# Antibody mutations at an aspartate loop of a transcriptional control protein

An aspartate in a loop, next to a helical surface rich in lysine and arginine, marked the site examined here. The target was the type II restriction modification transcriptional control protein of Mesomycoplasma ovipneumoniae, and the binder was an antibody Fv. All structures and outcomes were computed, and none was measured.

Target sequence: MKISYKPLWHMLVERKMNKEDLKKASGISSNIVARMGKDESVSLETIVKICTALDCKIEEVVEIIRDTKI

Starting design: VH: QVQLVQSGAELKKPGSSVKVSCKASGYPLLGLAMNWVKQAPGQGLEWIGRIIQLIDIIHYNQDFKDKATLTVDKSTNTAYMELSSLRSEDTAVYYCARWGNRALPDWGQGTLVTVSS VL: DIQMTQSPSTLSASVGDRVTITCKASENIGSRLSWYQQKPGKAPKLLIYGASKLHTGVPSRFSGSGSGTDFTLTISSLQPDDFATYYCGQINVFGGTFGQGTKVEVK

The predicted pose of the binder on its target:
Amino acid sequence: MKISYKPLWHMLVERKMNKEDLKKASGISSNIVARMGKDESVSLETIVKICTALDCKIEEVVEIIRDTKI
Amino acid sequence: QVQLVQSGAELKKPGSSVKVSCKASGYPLLGLAMNWVKQAPGQGLEWIGRIIQLIDIIHYNQDFKDKATLTVDKSTNTAYMELSSLRSEDTAVYYCARWGNRALPDWGQGTLVTVSS
Amino acid sequence: DIQMTQSPSTLSASVGDRVTITCKASENIGSRLSWYQQKPGKAPKLLIYGASKLHTGVPSRFSGSGSGTDFTLTISSLQPDDFATYYCGQINVFGGTFGQGTKVEVK
């Protein structure tokens, strides 16, 4: 089981936002953005900040990568 | 449903200031992104700014950055907008509105601010 | 800033008419457009969000379409309650802008 923030990055592109805009909108740190760029875990508080700032749901920020191979 | 109740009409002289309140009920204001909108008489809607208390973020329309100041009082669940150095062109109805669904689904009833000498 | 231009500015119609209002954005906003109804002395009411999604409690005669820069609000069969002013708006992370409004009045 692995996490991906690809939904977030796609949403930023759609909204014509870069990672600097994300930091400005949500107040999250450069370290948090770097961790998310590497698909590393962040706190639920971080996810709350992002969802509140972007007016979006958690599934628009993060997804669980499930291996569906038999 | 969120209900937003604004303070009553204000009659002000040029050069003074006014503070409009917007009391939220049905939801904690801390969890709301509160917007303010101006509508001059017979005119359309103009976005002033947004305050998001939970994450300590305020955004202003460039045209209002030296005119409006947005605050929140968590203890009374009330948002405020202060307009400074009032001029006749500040005469308008001012609305508070909740950000949601990437739109403004809930609006206060409006507060008429009249600036005349 | 993203400018929103509505047309027409005023529209005369009768009950039962199909009414169409257009909104043009100065740049591509995807489907991030909302429509509001306002009656005299009242606050605006959200009708449509995400260009085409009907807000809770809004009659199904209202519909929205479009993406990118060109958007349309349609009232399939105008009712007496629908005489009002309509605004499009785009509300993004850092701010928002509204069209100048379209007044729908009795023919």

Numbering is sequential along each chain. Binder residues carry the prefix VH or VL, and all others belong to the target. Each variant was built on, and compared with, the best design so far, called the working design.

## Variant 1

VH Gly100, which grazed Asp55, was mutated to Glu. Predicted binding was far weaker. No reliable pose emerged, perhaps because a carboxylate near Asp55 was repelled or the loop needed glycine's flexibility.

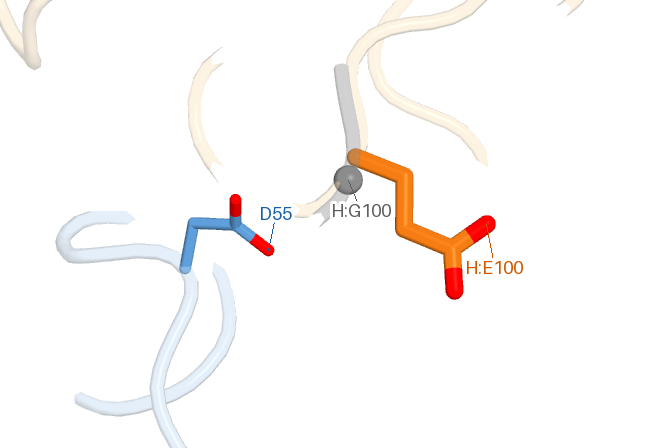
VH Gly100 to Glu beside Asp55, with the old residue gray, the new one orange and the target blue. Throughout, dashed lines are the polar contacts of just the one model drawn; the discussion ignores those that don't recur across predictions.

## Variant 2

VH Arg102 to Tyr, VH Ala103 to Ser and VL Phe94 to Ile were combined. The arginine had hydrogen-bonded to Asp55, formed a salt bridge with Glu60 and lain against the like-charged Arg15. The alanine had grazed Asp55, and the phenylalanine had covered Asp21, Lys24 and Ala25. This was a far poorer predicted binder. It could not be placed with confidence, and no single mutation could be blamed.

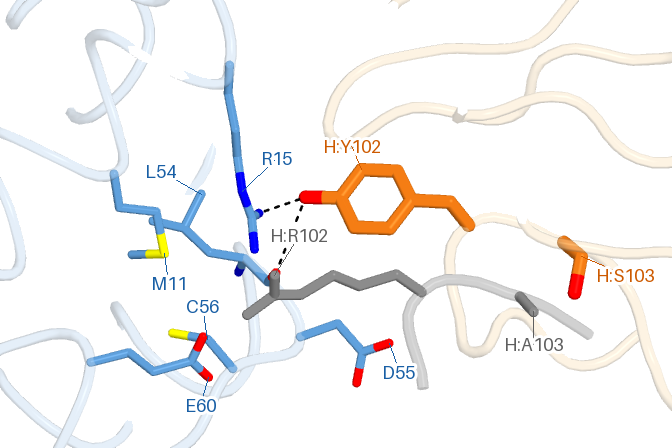
VH Arg102 to Tyr and VH Ala103 to Ser near Arg15, Asp55 and Glu60.

## Variant 3

VH Arg102, in contact with Arg15, Asp55 and Glu60, was mutated to Phe alone. Predicted affinity was higher, and this became the working design. The ring rested on Arg15, while the arginine's polar bonds were lost. Relief of repulsion between the arginines probably outweighed that loss, which suggested that variant 2 had suffered from its other mutations or the tyrosine hydroxyl.

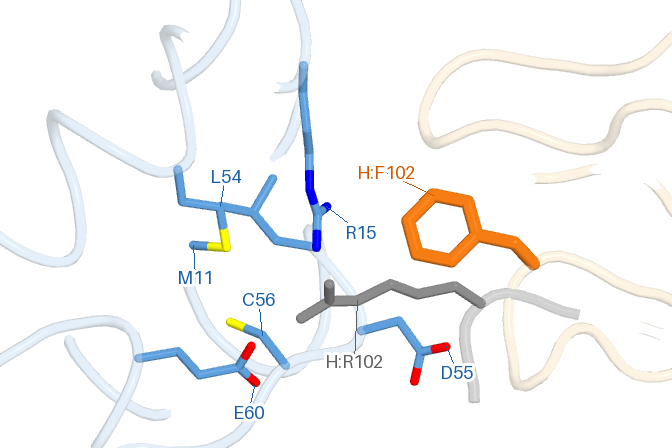
VH Arg102 to Phe near Arg15, Asp55 and Glu60.

## Variant 4

The mutations were VH Asn101 to Asp, VL Arg32 to Tyr and VL Phe94 to Ile. The asparagine's backbone had bonded to Asp55, the arginine had skimmed Glu14 and Arg15, and the phenylalanine had covered Met17, Asp21, Lys24 and Ala25. Predicted binding was weaker. The aspartate kept the bond but brought like charge to Asp55, and the isoleucine no longer reached Met17 or Asp21. Either may have outweighed gains such as the tyrosine's contact with Arg15.

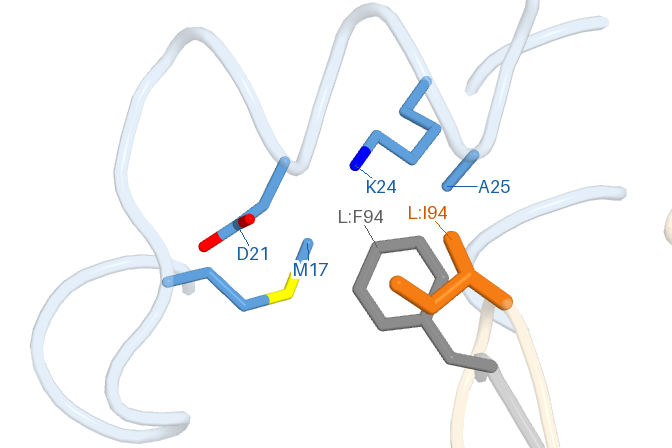
VL Phe94 to Ile against Met17, Asp21, Lys24 and Ala25.

## Variant 5

VH Gly100 to Glu was tried again, now alongside VH Phe102, with the glycine still at the edge of Asp55. By the model, the variant was less likely to bind. Glutamate made only marginal contact with Asp55, apparently adding bulk and like charge for no return.

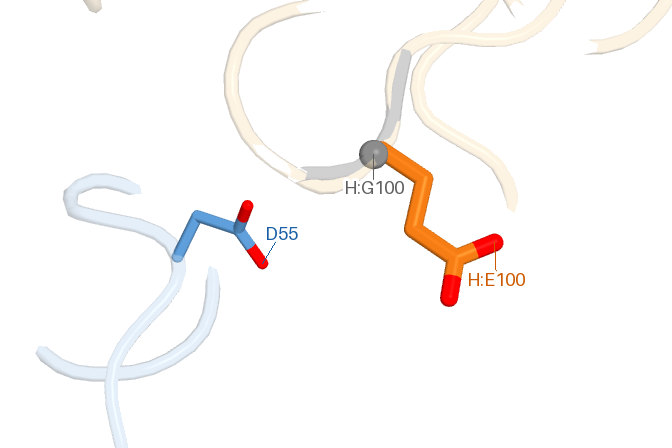
VH Gly100 to Glu beside Asp55.

## Variant 6

VH Ile55 to Val, VH Phe102 to Met and VL Phe94 to Tyr came together. The isoleucine had touched Lys49, Thr52 and Ala53, the VH ring Arg15, and the VL ring the patch around Asp21. Predicted affinity was far lower. Without a dependable pose, the cause remained unclear.

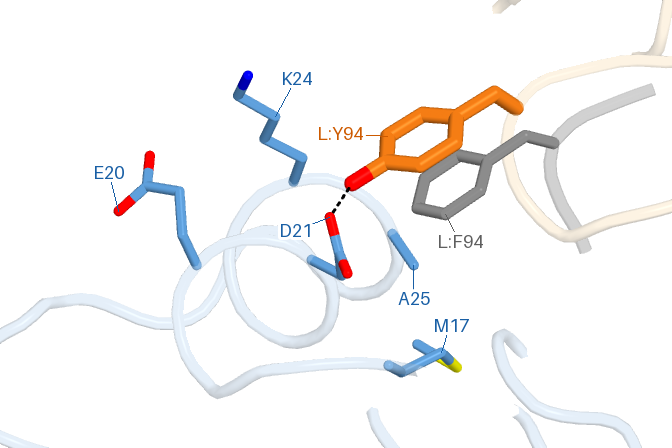
VL Phe94 to Tyr near Met17, Glu20, Asp21, Lys24 and Ala25.

## Variant 7

VL Phe94, seated on Met17, Asp21, Lys24 and Ala25, was mutated to Tyr alone. The result was a far poorer predicted binder, with no reliable pose. The added hydroxyl may have lacked room or a hydrogen-bond partner, which could also account for variant 6.

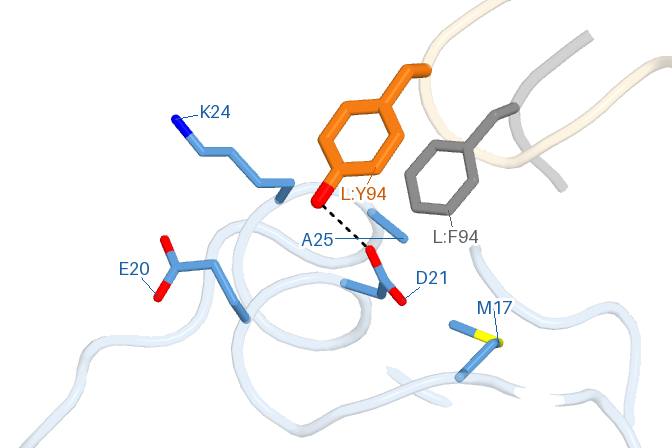
VL Phe94 to Tyr with Met17, Glu20, Asp21, Lys24 and Ala25.

## Variant 8

VH Ile55 to Glu was paired with VH Asn101 to Leu. The isoleucine had rested on Lys49, Thr52 and Ala53, and the asparagine's backbone had bonded to Asp55. Binding became far less likely, by the model, and the pose was uncertain. Placing a charge against largely nonpolar atoms was a plausible cause, although the leucine may have contributed.

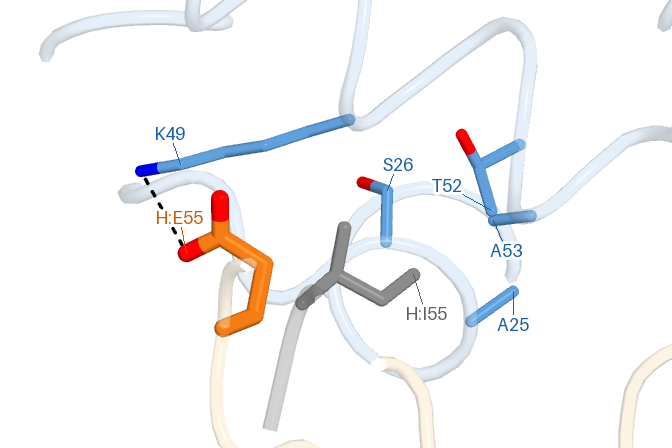
VH Ile55 to Glu near Ser26, Lys49, Thr52 and Ala53.

## Variant 9

This variant combined VH Ala33 to Arg, VL Gly30 to Leu and VL Arg32 to Tyr. Of the old residues, only the arginine had reached the target, brushing Glu14 and Arg15. Predicted binding was stronger, and all three mutations entered the working design. VH Arg33 formed a salt bridge with Asp55, lay against Thr52 and hydrogen-bonded to its backbone, whereas the new VL residues made only light contact. The new arginine seemed the likeliest contributor, though it was not isolated here.

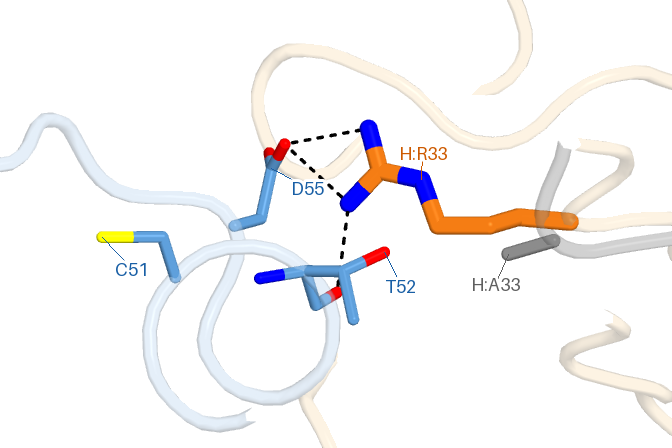
VH Ala33 to Arg near Cys51, Thr52 and Asp55.

## Variant 10

VH Arg33, the partner of Thr52 and Asp55, was mutated to Gly. Predicted affinity fell sharply. Glycine made no lasting contact, and the backbone bond from VH Phe102 to Asp55 also disappeared. This single mutation supported a role for the arginine as an anchor.

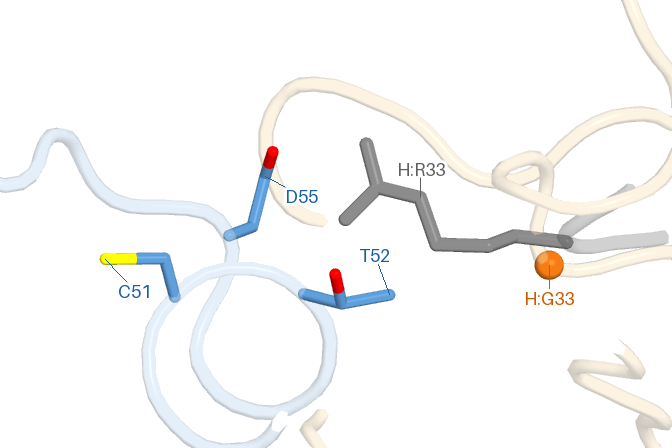
VH Arg33 to Gly near Cys51, Thr52 and Asp55.

## Variant 11

VH Gly31 to Tyr, VH Phe102 to Pro and VL Asn92 to Asp were introduced. Only the phenylalanine had held steady contacts, touching Arg15, Leu54 and Asp55 and bonding to Asp55 through its backbone. Predicted binding was far weaker, and no trustworthy pose was found. Proline lacks a backbone amide hydrogen and may have broken that bond, but the other mutations could not be excluded.

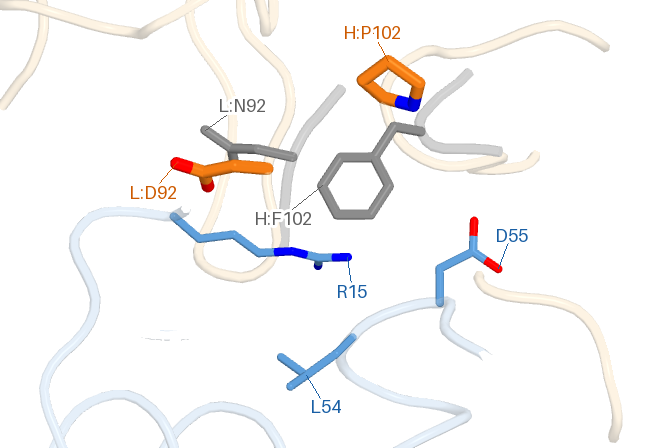
VH Phe102 to Pro and VL Asn92 to Asp with Arg15, Leu54 and Asp55.

## Variant 12

VH Ile52 to Leu, VH Trp99 to Ser and VL Tyr32 to Gln were made together. The tryptophan had lain on Ala53 and Asp55, while the isoleucine had grazed Thr52 and Ala53, and the tyrosine Arg15. The variant was a poorer predicted binder. Serine and glutamine made no steady contact, and VH Arg33 lost its bond to Thr52. Removing the large indole may have loosened this region.

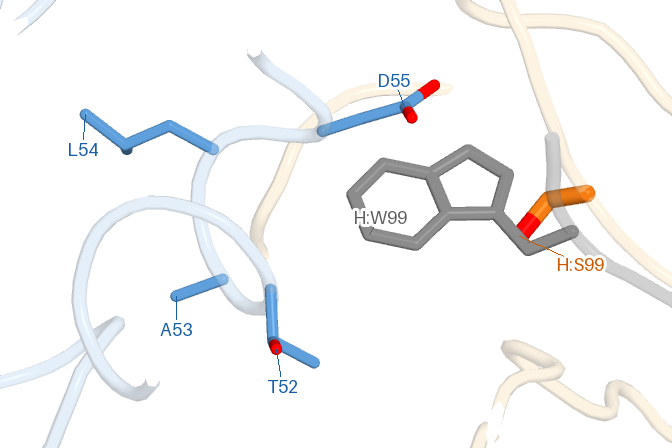
VH Trp99 to Ser near Thr52, Ala53, Leu54 and Asp55.

## Variant 13

VL Ile29, which had no stable target contact, was mutated to Val. Predicted affinity was essentially unchanged, and the working design was retained. Valine also stayed off the target, consistent with a conservative change outside the interface.

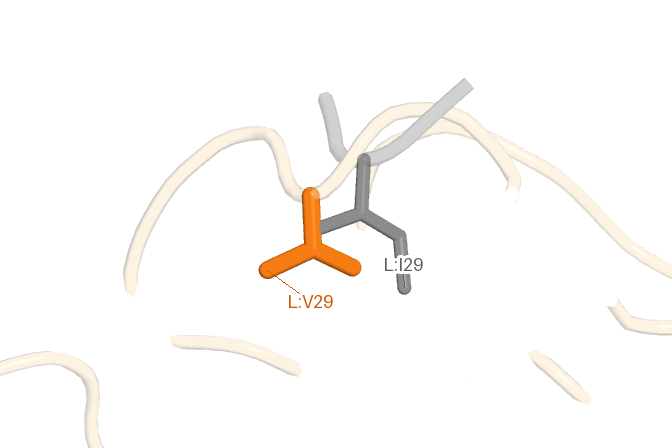
VL Ile29 to Val, with no target residue close enough to be drawn.

## Variant 14

VH Arg33 to Ala accompanied VH Asn101 to Glu. Both old residues had bonded to Asp55, and the arginine also to Thr52. The model made this variant far less likely to bind. Alanine reached neither residue, while glutamate kept the backbone bond but set its charge near Asp55. Attraction had probably given way to repulsion.

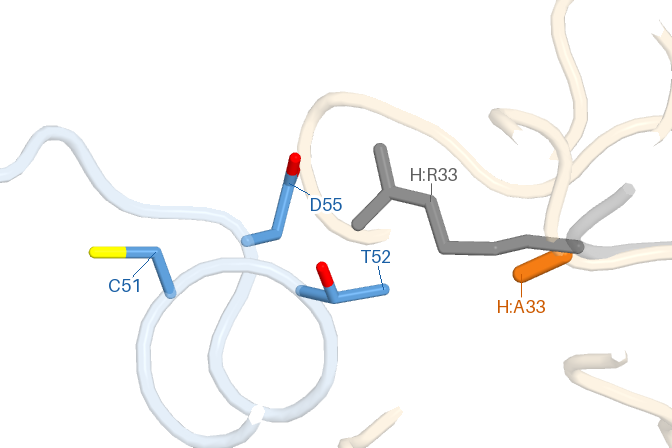
VH Arg33 to Ala near Cys51, Thr52 and Asp55.

## Variant 15

VH Arg33 to Ser was combined with VH Gly100 to Tyr. The arginine had held Thr52 and Asp55, and the glycine had skimmed Asp55. Predicted binding was much weaker. Tyrosine settled against Asp55, but serine made no steady contact, so added packing apparently could not replace the salt bridge.

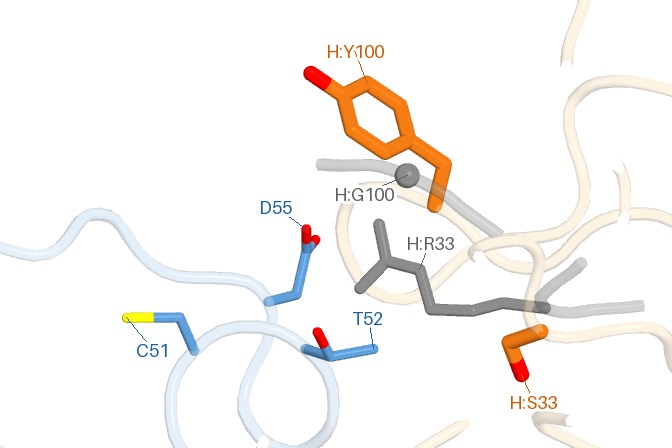
VH Arg33 to Ser and VH Gly100 to Tyr near Cys51, Thr52 and Asp55.

## Variant 16

The mutations were VH Ile55 to Arg and VH Ile57 to Leu. Both isoleucines had touched Ser26, and the first also Lys49 and Ala53. Predicted affinity was far lower. Leucine stayed on Ser26, but arginine lost hold of the target, possibly because of its length and its like charge with Lys49.

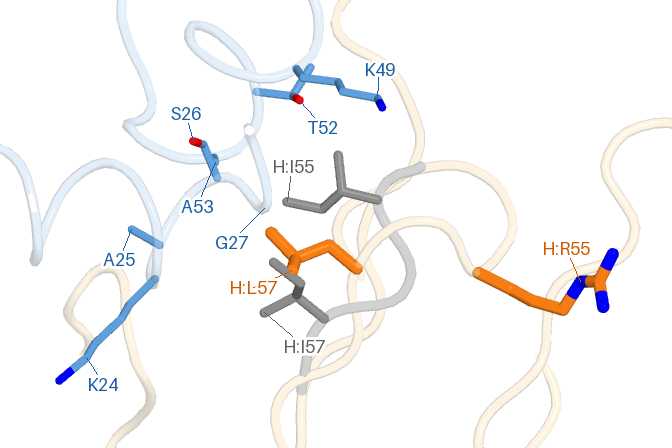
VH Ile55 to Arg and VH Ile57 to Leu near Ser26, Lys49 and Ala53.

## Variant 17

VH Gly31 to Tyr and VL Ile91 to Thr altered positions without stable target contacts. The variant was a better predicted binder and became the working design. Neither new residue engaged the target, and some contacts elsewhere were lost, including the VH Phe102 backbone bond to Asp55. The contacts did not explain the gain.

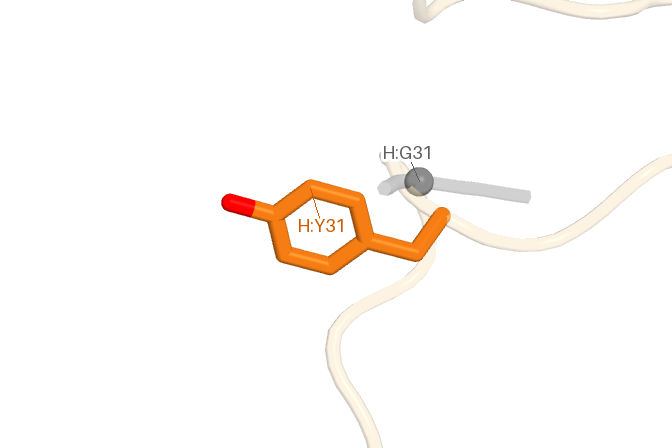
VH Gly31 to Tyr, with no target residue close enough to be drawn.

## Variant 18

VH Arg33 to Asp was paired with VL Tyr32 to Trp. The arginine had bonded to Thr52 and Asp55, and the tyrosine had brushed Arg15. Predicted binding weakened greatly. Tryptophan lay against Arg15, but aspartate made no lasting contact, presumably being too short and repelled by Asp55.

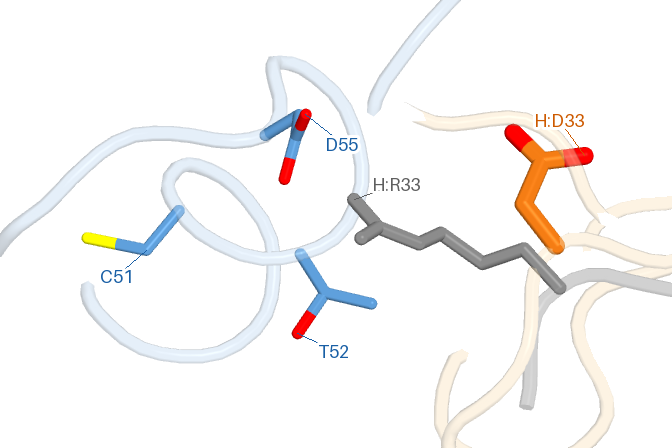
VH Arg33 to Asp near Cys51, Thr52 and Asp55.

## The final design

Variant 17 was the best overall and a far better predicted binder than the start, with a confidently modelled interface. It carried VH Gly31 to Tyr, VH Ala33 to Arg, VH Arg102 to Phe, VL Gly30 to Leu, VL Arg32 to Tyr and VL Ile91 to Thr.

Final sequence: VH: QVQLVQSGAELKKPGSSVKVSCKASGYPLLYLRMNWVKQAPGQGLEWIGRIIQLIDIIHYNQDFKDKATLTVDKSTNTAYMELSSLRSEDTAVYYCARWGNFALPDWGQGTLVTVSS VL: DIQMTQSPSTLSASVGDRVTITCKASENILSYLSWYQQKPGKAPKLLIYGASKLHTGVPSRFSGSGSGTDFTLTISSLQPDDFATYYCGQTNVFGGTFGQGTKVEVK

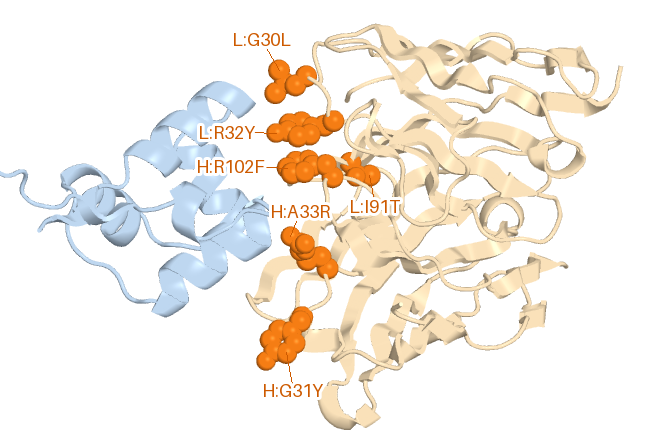
The final complex, with the target pale blue, the binder pale orange and side chains that differ from the start as orange spheres.

## What the target wants from a binder

The predictions favored arginine at VH 33, pairing with Asp55 and bonding to the Thr52 backbone, while VH Trp99 and the backbone of VH Asn101 also met Asp55. Facing Arg15, they preferred phenylalanine to arginine at VH 102. Nonpolar side chains carried most of the remaining interface: VH Ile55 on Lys49, Thr52 and Ala53; VH Ile57 on Ser26; VL Val93 on Met17, Ala25 and Leu54; and VL Phe94 on Asp21, Lys24 and Ala25.

In single mutations, the predictions disfavored removing the VH Arg33 side chain, placing glutamate at VH 100 and adding even a hydroxyl to VL Phe94. Less certainly, since the mutations came in groups, they also argued against acids at VH 33 or VH 101, either charge at VH 55, serine at VH 99, proline at VH 102 and isoleucine at VL 94.